# Mutating a minibinder against an XRE family regulator

The starting design is a helical minibinder of 80 residues. It sits against its target, an XRE family transcriptional regulator from Paenibacillaceae, using helices 1, 3 and 4 and the loop between the last two. All structures and binding outcomes described here come from computation, not measurement.

Target sequence: MKVTIKAARVNSGMKSKDVAKALGLSANGYCRKENGHNKFYIDEIAQLSRMFKVPFENFFEAECLYKTQ

Starting binder sequence: SKELRAEIDRVISYLVYEAEDEEILKSEAKKFVKKNIGRKKLIDAVIETFKEMGKEADDEDKEEFGKMAKTVEELYEEAQ

Predicted structure:
């Protein structure tokens, strides 16, 4: 039941620019995070969990935080 | 440089967030190109960044970012 943030966004029908704006990120900055070049902060993933209606622990991007602490 | 990268990201975000439709995109991209006509490195970097964003994007975002790259590129060619 793990999903990527990108897959959740596409399934929600939201464009990357709309999510980037909602998180207060530059458009390129969001794209880099969504594509794995930079990491999302915990609060960003929490907001994405609410936005996409996916439990926080089901995001692959949260797995590192979930497993190590 | 760090300053150039920040400027590129600001331009990208401005065009992405302000270009609500194709007519507005063309108008804003034309202003950007005209204001920066002598700054080839900046304009090229903006075009390349849009291309890179589109290359990794899902199908719908790919079309949008590709259109933005093409619009800036064509307007730059026309202005020269």
């Amino acid at each position: 039941m793990k999903v990527t943030i990108k897959a959740a966004r596409v399934n929600s029908g939201m464009k990357s620019k709309d999510v980037a704006k909602a998180l207060g990120l530059s458009a390129n900055g969001y794209c880099r995070k969504e594509n794995g070049h930079n990491k999302f902060y915990i609060d960003e993933i929490a907001q994405l969990s609410r936005m996409f209606k996916v439990p926080f622990e089901n995001f692959f991007e949260a797995e590192c935080l979930y497993k190590t602490q | 440089s760090k300053e150039l990268r920040a400027e590129i990201d600001r331009v990208i975000s401005y065009l992405v967030y302000e270009a609500e439709d194709e007519e507005i995109l063309k108008s804003e991209a034309k202003k950007f190109v005209k204001k920066n006509i002598g700054r080839k490195k900046l304009i090229d970097a903006v075009i390349e960044t849009f291309k890179e964003m589109g290359k990794e994007a899902d199908d719908e975002d790919k079309e949008e970012f590709g259109k933005m790259a093409k619009t800036v590129e064509e307007l730059y060619e026309e202005a020269q």

On binder helix 1, D9 and S13 hydrogen-bond to target N28 and the A27 backbone, respectively, while V16 and Y17 lie against target K17 and A27. On helix 3, T49 and M53 meet target N28, and E56 reaches target K6, N35 and H37. Binder D58, E60, D61 and E64 form an acidic stretch facing target R9, K15 and K17, and binder F65 rests against target C31.

Trial 1. What is Y17N predicted to do to binding? Result: It greatly impairs it. Binder Y17 lies against target K17, K21 and A27 and hydrogen-bonds to the backbone of L25 and A27, whereas asparagine only grazes K17 and K21. It probably lacks the reach and broad surface of the tyrosine ring. The starting sequence remains the working design.

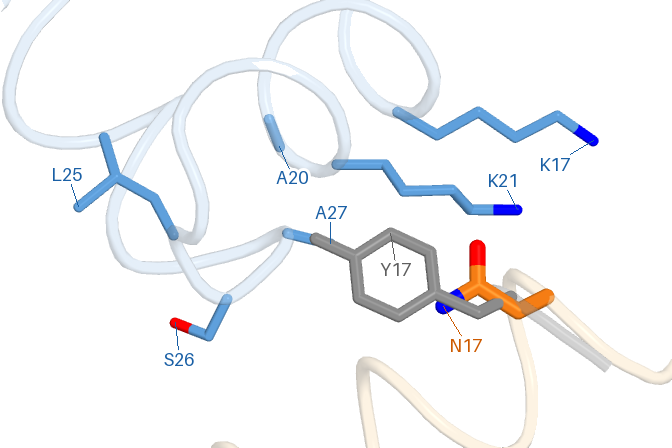
Y17N beside target K17, K21, L25 and A27, with the old side chain gray, the new one orange and target residues blue. In every panel, a dashed line is a polar contact in that particular model; some don't hold up in repeat predictions, and the text doesn't count them.

Trial 2. Is predicted binding up, down or flat after E60S? Result: Up. In the binder loop, glutamate rests against target K15, while serine only brushes R9 and K15. These lighter contacts do not explain the gain, though a small polar residue may suit the loop better. E60S joins the working design.

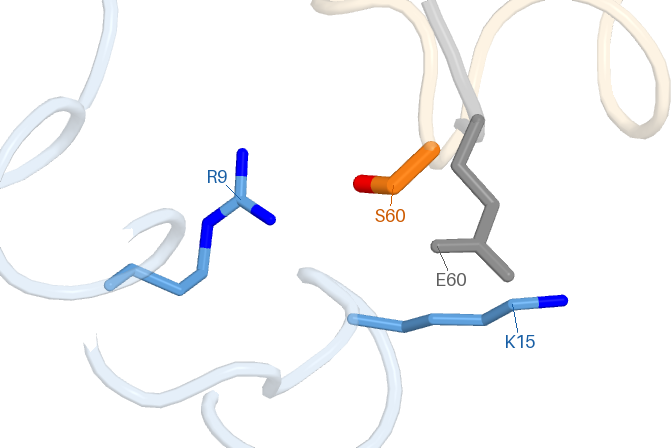
E60S with target R9 and K15.

Trial 3. Is the L15F variant predicted to bind the target more strongly? Result: No, it appears comparable. Neither side chain at this helix 1 position keeps contact with the target. Elsewhere, binder M53 loses its contact with target A27, and binder E64 loses a salt bridge that it makes to target K15 in the working design, both at no evident cost. L15 stays.

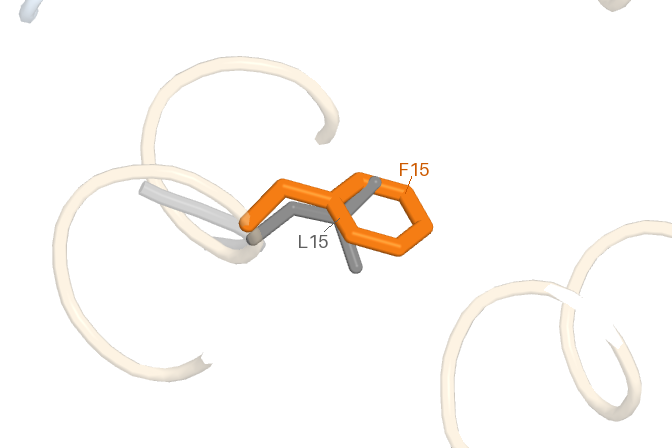
L15F, with no target residue near enough to draw.

Trial 4. Is I12L/Y17N/D58N expected to be a stronger binder? Result: No, a far weaker one. The variant cannot be placed confidently on the target. Beforehand, binder I12 grazes target A27 and N28, Y17 lies against target K17, K21 and A27, and D58 forms a salt bridge with target R9. Y17N is damaging alone and may be enough to explain the drop, so the effects of the other mutations remain unknown. None is kept.

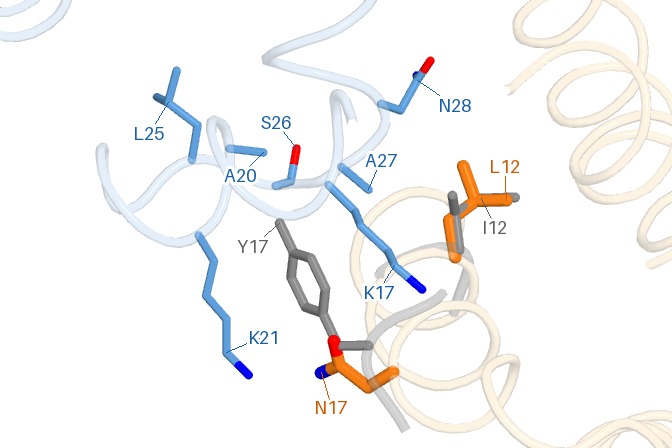
Y17N and I12L overlaid on the earlier pose, near target K17, K21, A27 and N28.

Trial 5. Does M53Y weaken or strengthen the modelled association? Result: It weakens it sharply. Methionine on binder helix 3 fits against target A27 and N28, and the tyrosine variant has no reliable pose. A rigid, bulky ring may not fit where a flexible chain does. M53 stays.

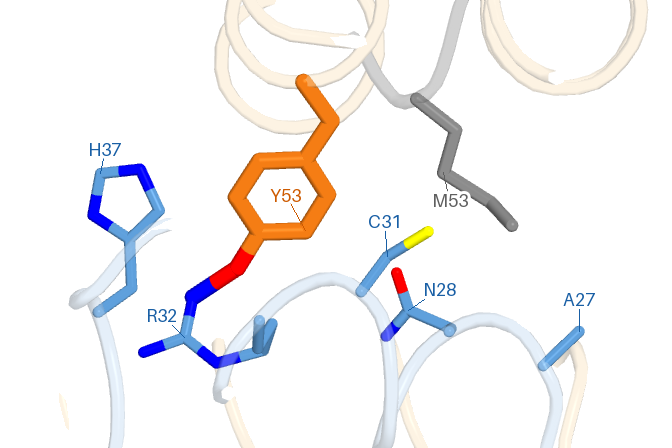
M53Y among target A27, N28, C31, R32 and H37.

Trial 6. What does E56Q/D58Q/S60Y do to predicted binding? Result: It impairs it severely. In the working design, binder E56 hydrogen-bonds to target H37, D58 pairs with target R9, and S60 makes only slight contact. The variant's placement is uncertain. Removing negative charge near a basic surface could be responsible, as could crowding the loop with a ring, and all three mutations are dropped.

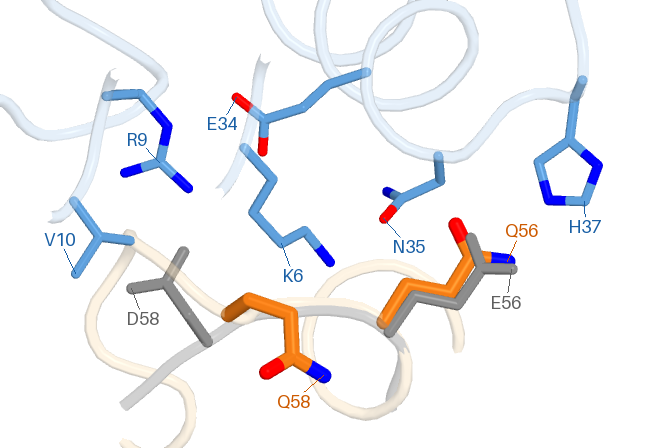
E56Q and D58Q overlaid on the earlier pose, near target K6, R9, E34 and H37.

Trial 7. Up, down or flat: where does computed binding go after D9N/S13N/E64M? Result: Far down. Binder D9 and S13 supply hydrogen bonds to target N28 and A27, and E64 on helix 4 forms salt bridges with target K15 and K17. Methionine cannot make such charge pairs, but with no dependable pose and three changes at once, the cause stays open. The working design is unchanged.

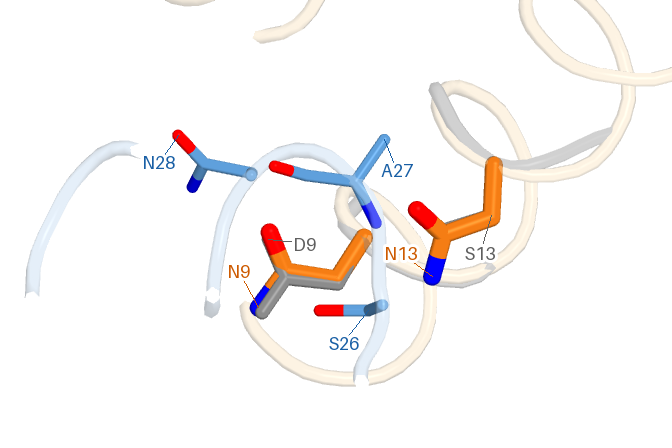
S13N and D9N overlaid on the earlier pose, near target S26, A27 and N28.

Trial 8. Is E56F/D61E/E64K predicted to bind more strongly? Result: No, it appears to bind far more weakly. No convincing pose emerges. Phenylalanine cannot reproduce binder E56's hydrogen bond to target H37, D61E lengthens a side chain that engages target R9 and S16, and E64K puts a positive charge where target lysines lie. Any of these could hurt, and none is carried forward.

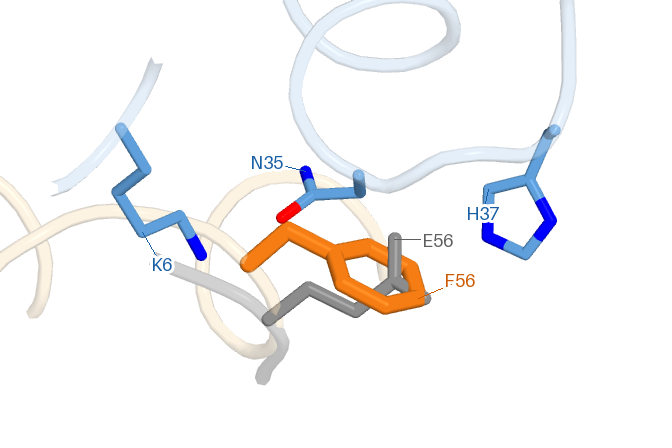
E56F overlaid on the earlier pose, near target K6, N35 and H37.

Trial 9. Is D9G/D58E/E64Y a stronger binder in the model? Result: No, a much weaker one. The original binder residues engage target N28, R9 and the K15 and K17 pair, respectively, and the variant has no trustworthy placement. Glycine may loosen helix 1, the longer acid may sit badly between target R9 and E34, and tyrosine lacks E64's charge. The trial cannot separate these possibilities, and the set is discarded.

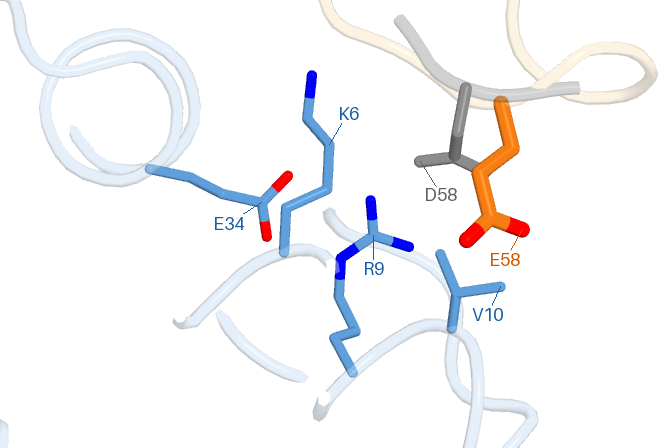
D58E overlaid on the earlier pose, near target K6, R9, V10 and E34.

Trial 10. Does D61S weaken or strengthen the predicted association? Result: It weakens it greatly. D61, on binder helix 4, forms a salt bridge with target R9 and hydrogen-bonds to both the backbone and side chain of target S16. Serine merely brushes S16, and binder E64 also loses its bridge to target K15. Aspartate's charge and reach seem to hold this polar network together, and D61 stays.

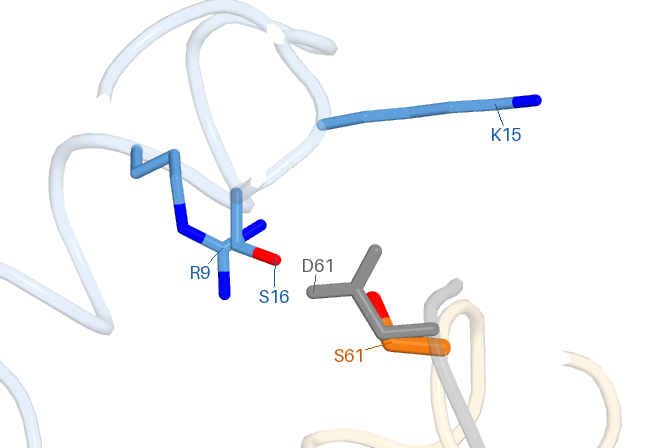
D61S with target R9, K15 and S16.

Trial 11. What is E64R expected to do to binding? Result: It impairs it badly. Binder E64 pairs with target K15 and K17, while the arginine variant finds no clear pose. Reversing the charge probably turns attraction into repulsion. This fits the earlier variants that remove this acid, although those carry other mutations too. E64 is retained.

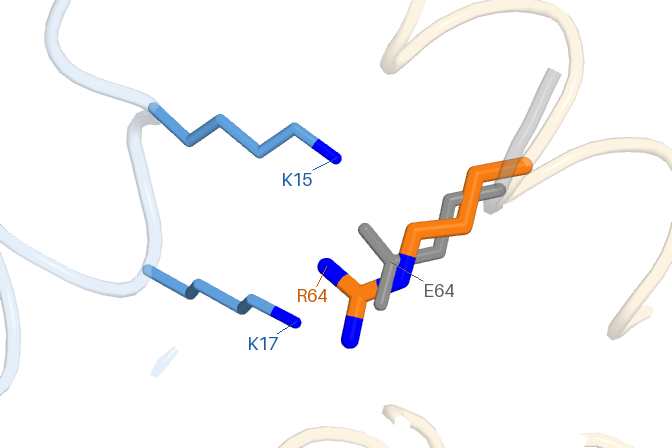
E64R overlaid on the earlier pose, near target K15 and K17.

Trial 12. Is modelled binding up, down or flat after Y17V? Result: Down, by a wide margin. Valine keeps none of the binder tyrosine's contacts with target K17, K21, L25 and A27. Since polar asparagine and nonpolar valine both fare poorly, the position appears to need a long, broad side chain. Y17 stays.

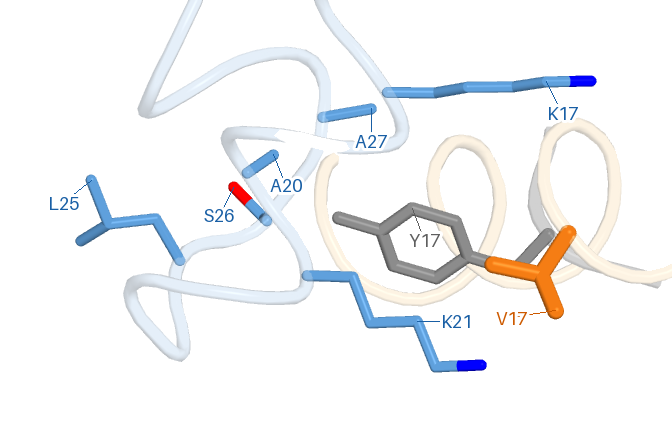
Y17V beside target K17, K21, L25 and A27.

Trial 13. Is D9Y/T49Y predicted to bind more strongly? Result: No, it appears far weaker. Binder D9 and T49 converge on target N28 from helices 1 and 3, one by hydrogen bonding and the other by packing. The variant cannot be positioned with confidence. Large rings may overcrowd this spot, though either mutation could be responsible. Neither is kept.

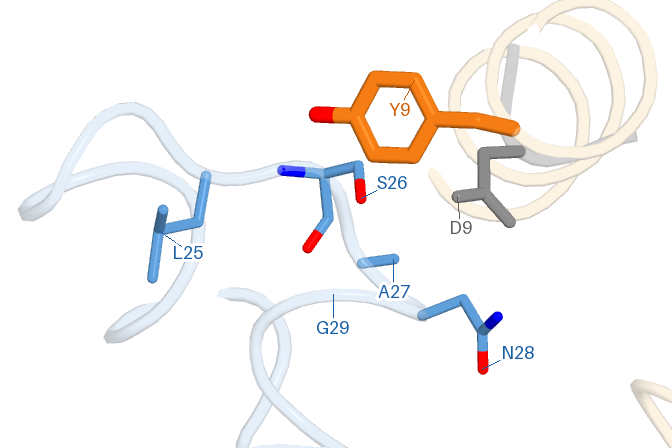
D9Y overlaid on the earlier pose, near target S26, A27, N28 and G29.

Trial 14. Is D61F expected to make a stronger binder? Result: No, a far weaker one. Phenylalanine has neither the charge nor the hydrogen-bonding atoms that binder D61 offers target R9 and S16, and no reliable pose results. Together with D61S, this suggests that neither a small polar group nor hydrophobic bulk replaces the carboxylate. D61 remains.

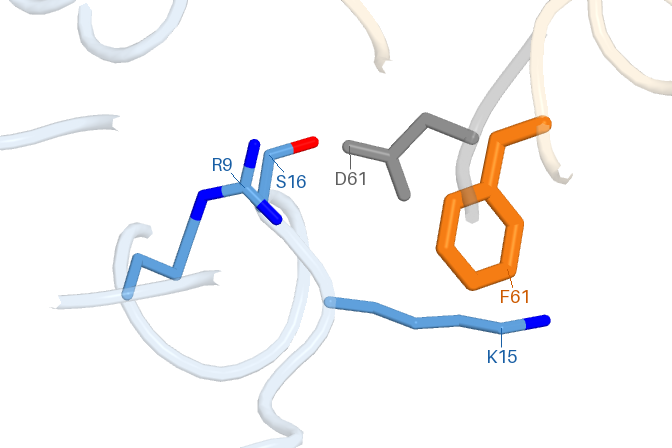
D61F overlaid on the earlier pose, near target R9, K15 and S16.

Trial 15. Does M53T/D61Y weaken or strengthen the computed association? Result: It weakens it severely. Threonine shortens the binder side chain that covers target A27 and N28, and tyrosine removes the acid facing target R9. The new contacts are uncertain because the variant has no settled pose. Losing D61 may suffice, so this says little about M53T itself. Both are dropped.

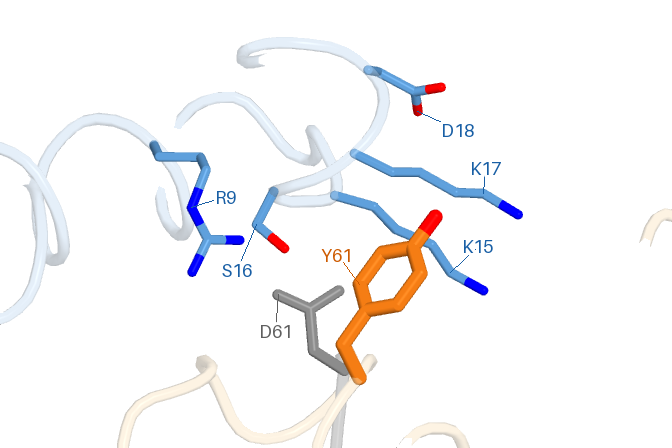
D61Y overlaid on the earlier pose, near target R9, K15, S16 and K17.

Trial 16. What does S13D/D44E/E52Q do to predicted binding? Result: It enhances it. Binder D13 keeps serine's hydrogen bond to the target A27 backbone and adds contact with target S26. Nearby, binder Y17 trades its hydrogen bonds to the target backbone at L25 and A27 for one at K17, and binder V16 loses contact with target A27. Positions 44 and 52, on helix 3, make no lasting target contact before or after. S13D is thus a plausible contributor, but it is not tested alone. All three mutations enter the working design.

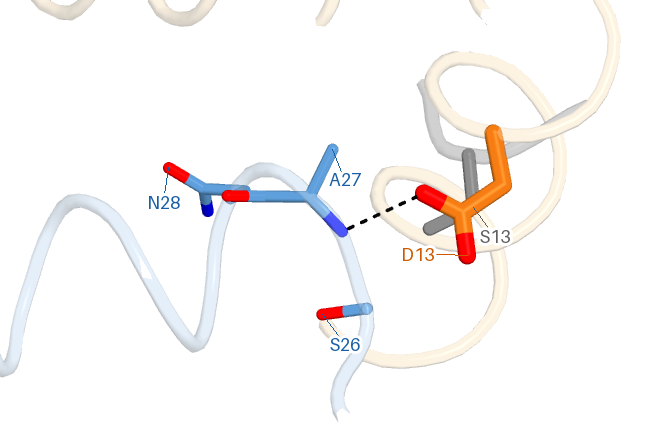
S13D with target S26, A27 and N28.

Trial 17. Up, down or flat: how does predicted binding respond to L75V? Result: Flat. Neither leucine nor valine at this helix 4 position makes sustained contact with the target, which probably explains why the trim matters little. L75 stays.

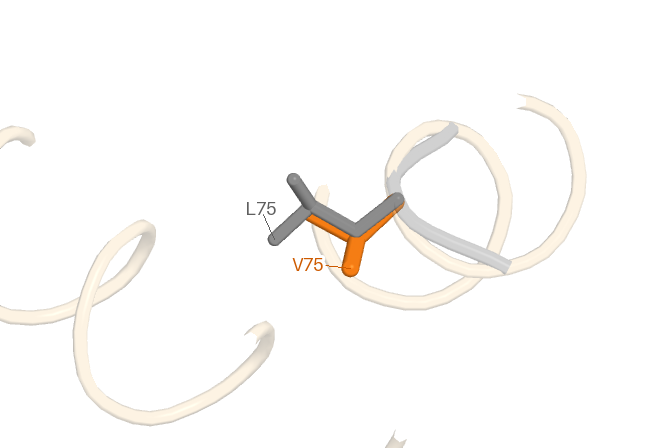
L75V, with no target residue within drawing range.

Trial 18. Is R5D/Y14K predicted to bind more strongly? Result: Yes, it appears to. On binder helix 1, R5 grazes target N28, whereas D5 makes no regular contact, and neither does Y14 or K14. Binder D9, however, gains a hydrogen bond to target S26 and a salt bridge with target R32, while binder E64 loses its bridge to target K15. Removing the nearby arginine may free D9 to face the target, but neither mutation is isolated. Both are kept.

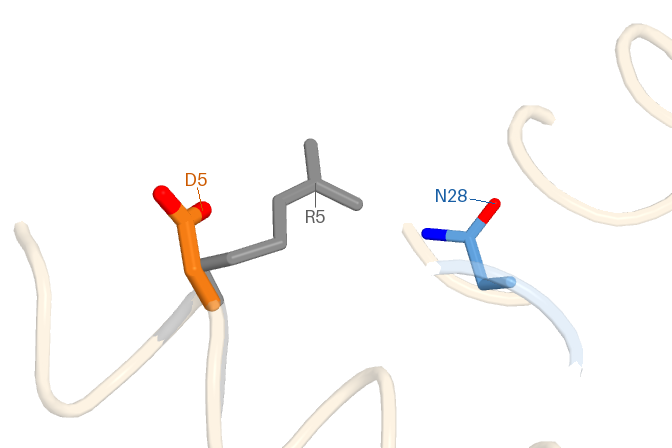
R5D with target N28.

The best design overall carries R5D/S13D/Y14K/D44E/E52Q/E60S. It is predicted to bind far better than the starting design, and its interface is modelled with confidence.

Final binder sequence: SKELDAEIDRVIDKLVYEAEDEEILKSEAKKFVKKNIGRKKLIEAVIETFKQMGKEADDSDKEEFGKMAKTVEELYEEAQ

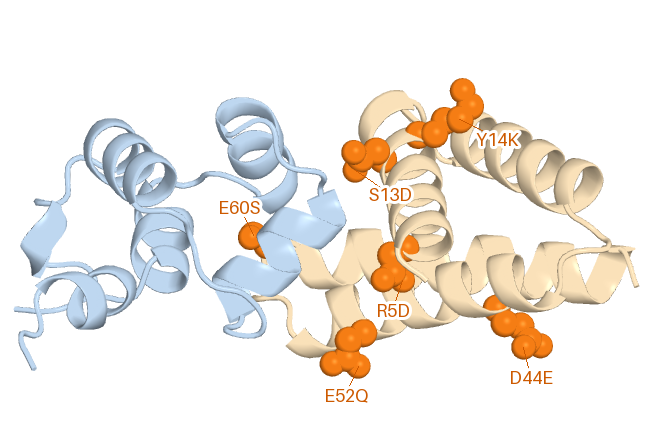
The whole final complex, with the target pale blue, the binder pale orange and side chains that differ from the start as orange spheres.

Against this target, the predictions favor acidic side chains facing the basic surface. The clearest cases are aspartate at binder position 61, for target R9 and S16, and glutamate at 64, for target K17. They also favor tyrosine at binder position 17, spanning target K17, K21 and A27, and flexible methionine at 53, against target A27 and N28.

The case is less direct for binder D9 and D13 around target S26, E56 at target H37, D58 at target R9 and compact T49 at target N28, since these change only in combinations. Serine is preferred to glutamate at binder loop position 60. The predictions argue against shrinking binder Y17, removing the acid at 61, reversing the charge at 64, or putting a large ring at 53 or 61.